The target was a DUF3090 family protein from Actinomycetota. Its site comprised the edge of a β-sheet, a neighbouring helical surface and a loop rich in acidic residues.

Target sequence: MVAEVVPRIVYRHQPATRFIVSAIGEPGQRQFFLQIKSEVGINAVTLEKTQVMALTERFEELIRELRRGKMASLDEINLTPTEDNDPMELPIEEDFRVGVISISWEENLVVVNIQAATEDDELILDDVDFGPDLIIATLRINQIRGFCERAKRIVNAGRAACPFCALPVDPLGHLCPRANGYRR

Starting minibinder, 90 residues: HSYEDELGGHKRIFFIAARSLESLVRFIERIREREGDIDILVDEGGEVHVFTRNNVYILTVEGASAREVYEFLRRHRERLKPRSLRLERQ

In silico complex, binder last:
Amino acid sequence: MVAEVVPRIVYRHQPATRFIVSAIGEPGQRQFFLQIKSEVGINAVTLEKTQVMALTERFEELIRELRRGKMASLDEINLTPTEDNDPMELPIEEDFRVGVISISWEENLVVVNIQAATEDDELILDDVDFGPDLIIATLRINQIRGFCERAKRIVNAGRAACPFCALPVDPLGHLCPRANGYRR
Amino acid sequence: HSYEDELGGHKRIFFIAARSLESLVRFIERIREREGDIDILVDEGGEVHVFTRNNVYILTVEGASAREVYEFLRRHRERLKPRSLRLERQ
């Protein structure tokens, strides 16, 4: 009996227009999401707090190295970080759980590859036609800085917040002013 | 502590959240199988940095101290065959 090879799905956000992290749930038990948007669509993936922190740390180190080495345009480095304080776009439909993330610096853009987790801990590179699903995003430096500012805020918040209005969610639920009128 | 130009010496940085210490070892084995010789550094926070000729892999595992991670990797040294395996000094 021969197993059928399933082609991978590759989602390309080149360039991405949103690249944000959010968390939902109770403090200490929050689920983190990364949402990637571009002209072609939206993807959302789930990941661990430690992955968010590690990615943030390395983005910041990348920026520091680019400044020291003068490897990027000063105009691009000096742009105001992208400010994105809005909730993730709804509905939140997870495409996959993150297994492997890679980052690289190419042509004054940051390239982020996000590969789905598998049960057998596969390490598959982005240059093959089959394997776990993959998201590829390209980002400018000011978008990376904006991601880091938001990620640190989200990681440090410590309280669950309503995704519609940002008010805290109490144990018995909460009367959401924005959800009560349900806008489309 | 020595520093090298990470962008000049390593083109890609990978981040892997291992589900367990056993999963961590399996990932490192696969890195070595793909890319050859590896050097391993466990930092104070328990992140495992695996250096290959071209890349850096940063692996994490929840619920284990840096010491626990290091000792687990040491027990698997013959399987992992690193050129070096170090725990970060204070």

The binder's first strand paired with the target backbone at I101 and I103, while its first helix lay against the target loop around D121 and L123. All replacements below were made in the binder. Structures and outcomes alike were computed rather than measured, and however plausible, they remain predictions.

## Trial 1: R12Y and F27Q

In the binder's first strand, R12 had hydrogen-bonded to target S102 and formed a salt bridge with D126; in its first helix, F27 had rested on target D121. Predicted affinity was lower with R12Y and F27Q, and the start remained the running best. No reliable binding mode emerged. Losing the salt bridge may have contributed, but the two effects could not be separated.

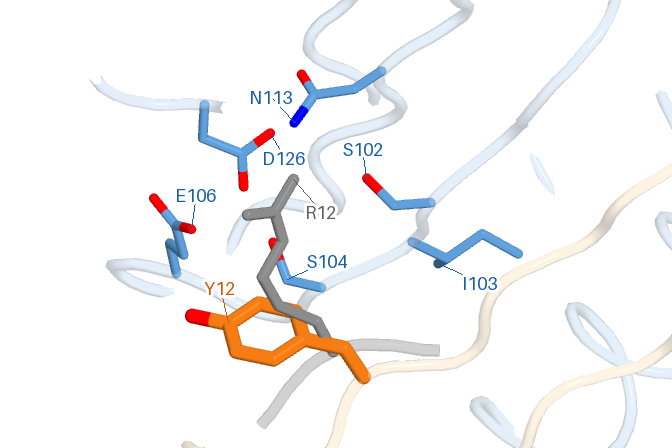
R12Y beside target S102, S104 and D126, with the old side chain gray, the new one orange and target residues blue. The close-ups each come from a single predicted structure, whose polar contacts are dashed; some don't hold up in repeat predictions, and the text doesn't count them.

## Trial 2: R19P and G45R

Both replacements fell in loops. Binder R19 had bonded to the backbone of target E119 and paired with D121, whereas G45 had no lasting partner. The variant had higher predicted affinity and became the running best. Proline only grazed D121, but the new R45 lay against target M53 and formed a salt bridge with E57. Binder I16 and F27 also gained contact with target L123. These additions plausibly outweighed the lost bonds.

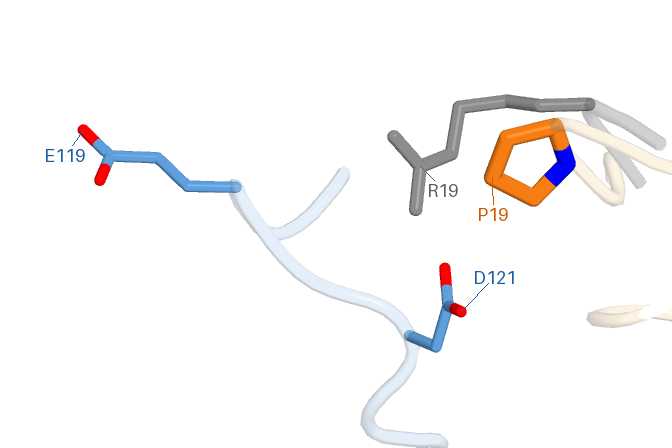
R19P near target E119 and D121.

## Trial 3: D5S and F15R

Binder D5, in the N-terminal loop, had paired with target R68. F15, in the first strand, had nestled among target A54, L55, R58, I101 and I103. With serine and arginine in their places, predicted affinity was far lower, and the binder could not be placed with confidence. A positive charge probably suited neither this largely nonpolar pocket nor the adjacent R58.

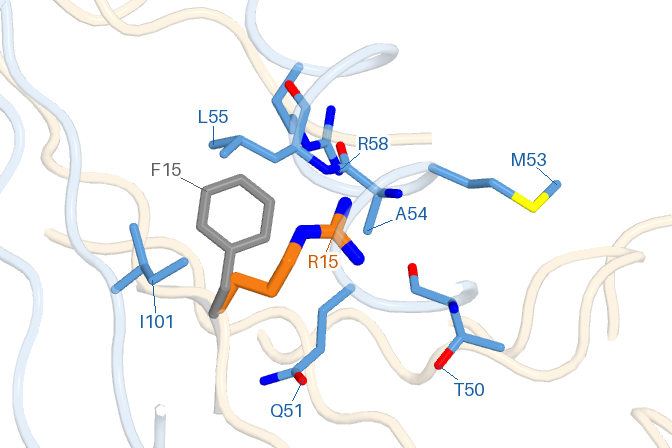
F15R, superimposed on the earlier pose, among target A54, L55, R58 and I101.

## Trial 4: F15E and R34K

The pocket residue F15 became glutamate, while lysine replaced binder R34, a helix residue that had touched target L125 and paired with D127. This combination gave far lower predicted affinity and no dependable pose. Since both charges fared poorly at position 15, the cost of burying a charge was a likely cause, although neither replacement was tested alone.

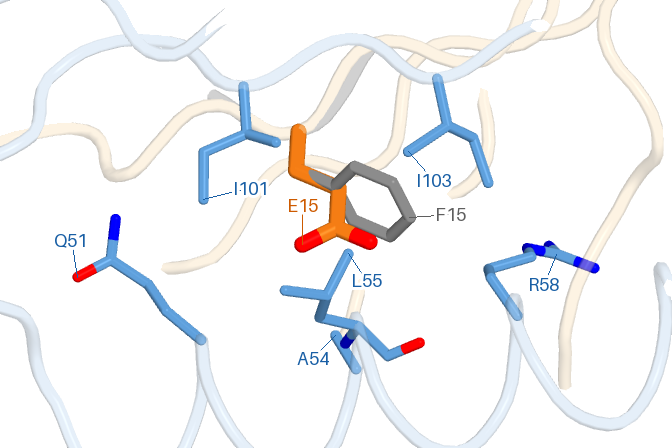
F15E, superimposed on the earlier pose, among target L55, R58, I101 and I103.

## Trial 5: I13F and I16F

Two first-strand isoleucines became phenylalanine: I13 had contacted target R58 and I103, and I16 target V100 and L123. Predicted affinity fell far below that of the running best. F13 kept its backbone bond to I103 but no longer packed against it, and F16 merely brushed the target. The rings may have been too bulky for the paired strands.

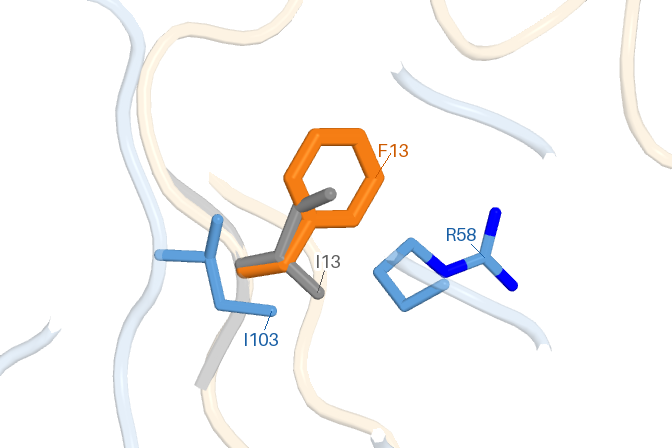
I13F beside target R58 and I103.

## Trial 6: R12Y and T60Q

Binder R12 had engaged target S102 and D126, while T60, in the fourth strand, had scarcely reached target T50 and Q51. The replacements left predicted affinity far lower. The binder shifted, with Y12 against target S104 and Q60 just touching target A54. Tyrosine could not reproduce the salt bridge, which may have helped to position the strand.

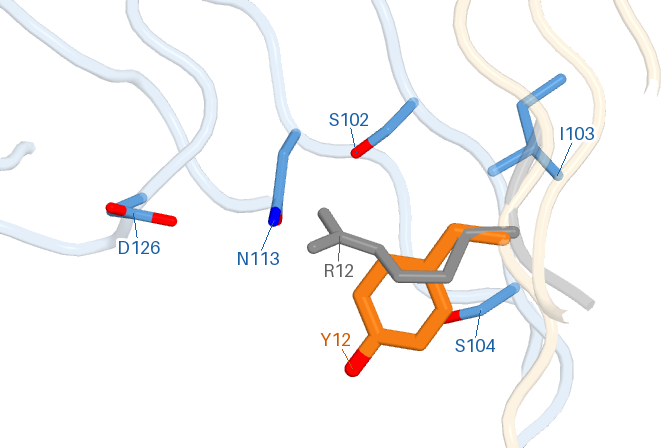
R12Y near target S102, S104 and D126.

## Trial 7: S23H and I31S

These first-helix positions had made only faint contact, S23 with target D121 and I31 with target L123. Predicted affinity was much lower, and no trustworthy pose was obtained. Such marginal contacts did not explain the loss, though removing isoleucine might have loosened the binder's own packing.

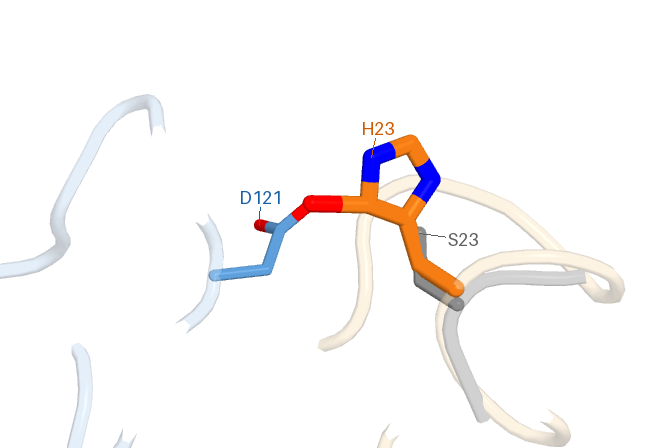
S23H beside target D121.

## Trial 8: R34A and R45M

Two binder arginines were replaced: R34, which had met target L125 and D127, and R45, which had met target M53 and E57. The result was lower predicted affinity. Alanine hardly reached L125, and methionine found no stable partner. The loss of salt bridges at both positions was a reasonable explanation.

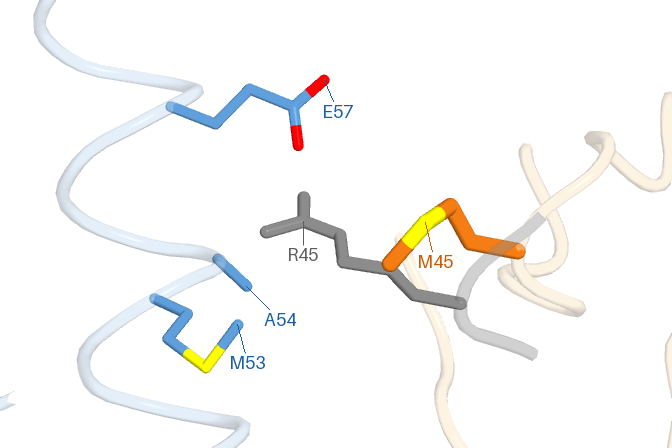
R45M near target M53, A54 and E57.

## Trial 9: L7M and F15L

Binder L7, in the N-terminal loop, had skimmed target R58, E61 and E65, while F15 had occupied the pocket between the target's helix and strand. Predicted affinity rose, and both replacements were carried forward. M7 settled against target L62 and E65. L15 retained the pocket contacts except I103, along with the backbone bond to I101. Leucine apparently sufficed there, and methionine may have added useful packing, but neither could be credited alone.

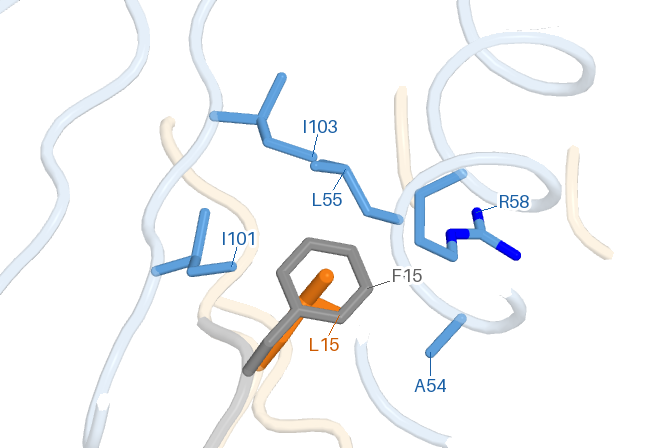
F15L among target A54, L55, R58, I101 and I103.

## Trial 10: L15Y and A17S

Along the first strand, L15 had filled the pocket, and A17 had touched target Q51 and made a backbone bond to G99. With tyrosine and serine, predicted affinity was far lower. Y15 lay on target R58 and I103 but lost packing with A54, L55 and I101; S17 lost the G99 bond. Because both phenylalanine and leucine had fitted, tyrosine's hydroxyl was a plausible source of trouble.

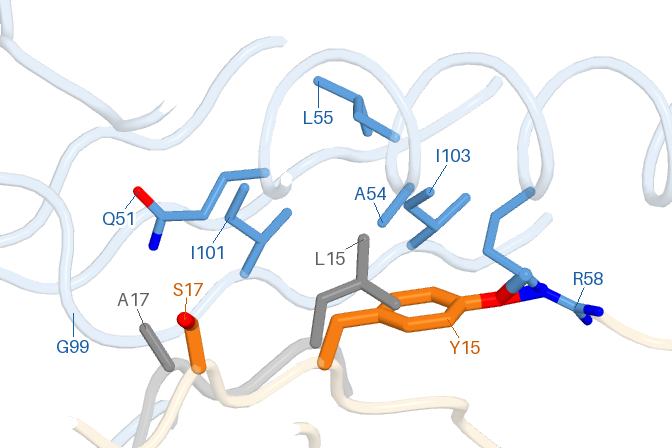
L15Y and A17S with target Q51, L55, R58, G99 and I101.

## Trial 11: I13M, R30P and I31Q

Binder I13 had shared a backbone bond with target I103. In the first helix, R30 had leaned on target L123, which I31 only brushed. Far lower predicted affinity followed. M13 added packing against target R58 and I103, and Q31 stayed marginal, but P30 lost contact and binder R34 lost its bridge to target D127. Proline, lacking a backbone amide hydrogen, probably disturbed the helix.

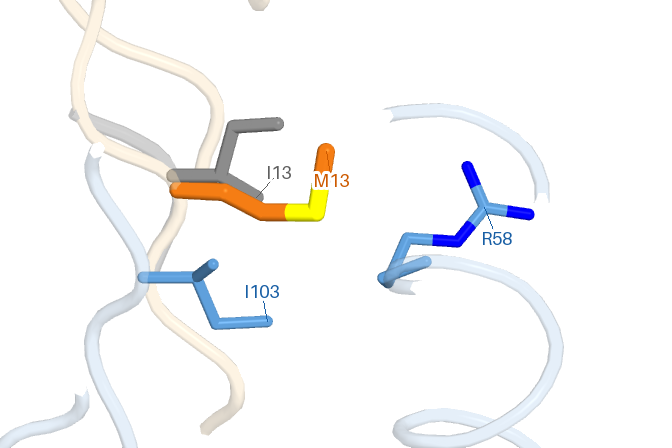
I13M beside target R58 and I103.

## Trial 12: R12L and E62N

Leucine replaced R12, the partner of target S102 and D126. Asparagine replaced the loop residue E62, which had bonded to target T50 while lying near the like-charged E48. Predicted affinity came out lower. N62 hydrogen-bonded to both E48 and T50, whereas L12 simply rested on target S104. Relief of the repulsion seemingly did not compensate for losing arginine's polar contacts.

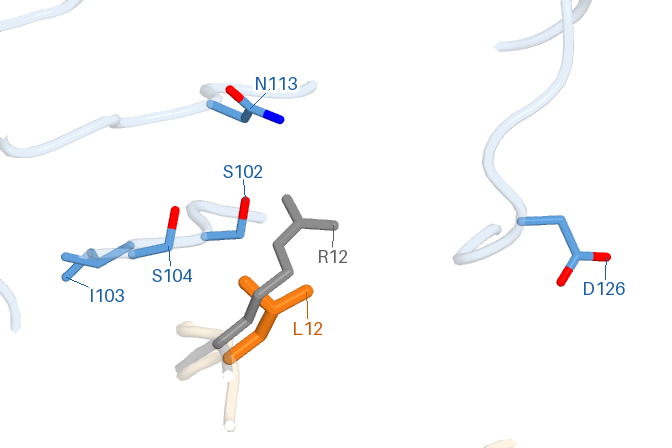
R12L near target S102, S104 and D126.

## Trial 13: E4F, A17Q and P19R

Binder E4, in the N-terminal loop, had lacked a steady partner; A17 had contacted target Q51 and G99, and P19 target D121. Predicted affinity was higher, making this variant the running best. F4 packed against target L62, E65 and I103, and its backbone bonded to E65. Q17 gave up the G99 backbone bond but hydrogen-bonded to target T50 and Q51. The restored R19 regained its bonds to target E119 and D121 and also touched D120. Any of these could have helped, and the result suggested that proline had not driven the gain in trial 2.

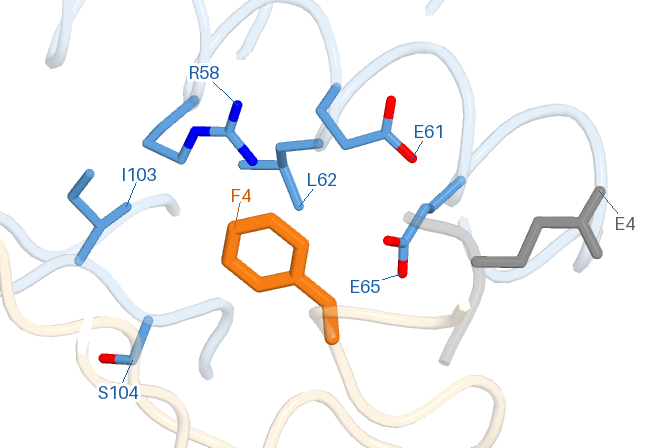
E4F near target L62, E65 and I103, with the old binder superimposed on the new pose.

## Trial 14: Y3K and S23H

The backbone of binder Y3 had hydrogen-bonded to target E65, and the helix residue S23 to target D121. After replacement, predicted affinity was far lower. K3 made no persistent contact, binder F4 lost its backbone bond to E65, and H23 only grazed D121. The N-terminal loop may have loosened. Histidine might also have been too large, as both variants carrying it fared poorly, but it was never tested alone.

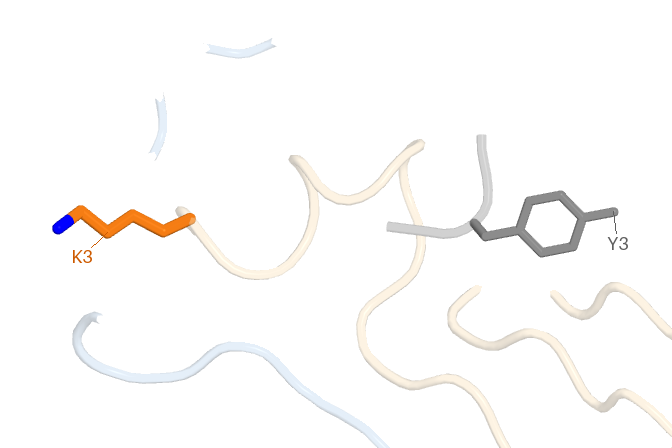
Y3K, with the old binder superimposed on the new pose and no target residue close enough to be drawn.

## Trial 15: G8D, R12P and R19L

Binder G8, in the N-terminal loop, had no regular contact. R12 had engaged target S102, S104 and D126, and R19 target E119, D120 and D121. Predicted affinity dropped sharply. The pose moved, neither D8 nor L19 held a contact, and P12 hardly met the target. Binder I13 also lost its backbone bond to target I103. Proline likely distorted the strand, compounding the loss of the salt bridges.

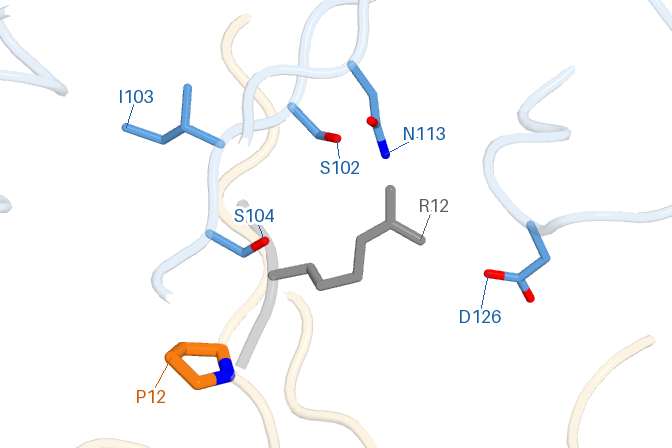
R12P near target S102, I103, S104 and D126.

## The preferred design and its interface

The variant from trial 13 was the best overall, with far higher predicted affinity than the start and a confidently modelled interface. It carried E4F, L7M, F15L, A17Q and G45R.

Final sequence: HSYFDEMGGHKRIFLIQARSLESLVRFIERIREREGDIDILVDERGEVHVFTRNNVYILTVEGASAREVYEFLRRHRERLKPRSLRLERQ

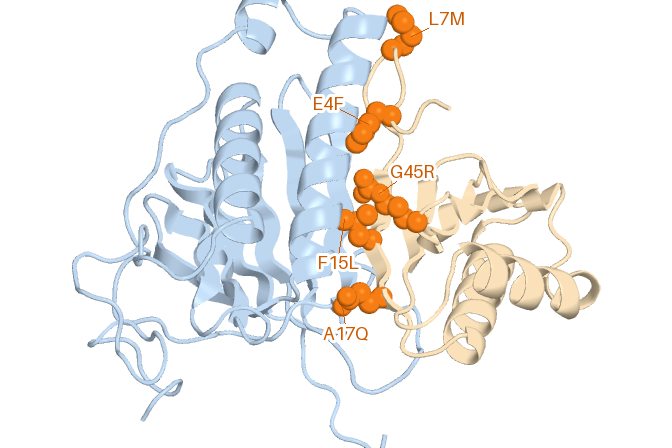
The final complex, with the target pale blue, the binder pale orange and side chains differing from the start as orange spheres.

The predictions favored a binder strand paired with target I101 and I103, presenting leucine or phenylalanine at position 15 to the nonpolar pocket. Around it, the best design had arginine at 12 for target S102 and D126, isoleucines at 13 and 16, phenylalanine at 14, and glutamine at 17 for target T50 and Q51. Binder arginines at 19, 26, 30 and 34 met the acidic loop, supported by a small polar S23 and an aromatic F27, while F4 covered target L62 and I103. Binder M7 and R45 arrived in improved variants, but their contacts did not persist in the final model.

The predictions disfavored charge or tyrosine at 15, aromatic rings at 13 and 16 together, histidine at 23, proline within the contacting strand or helix, and removal of R12. Each of these preferences was inferred from replacements made in combination.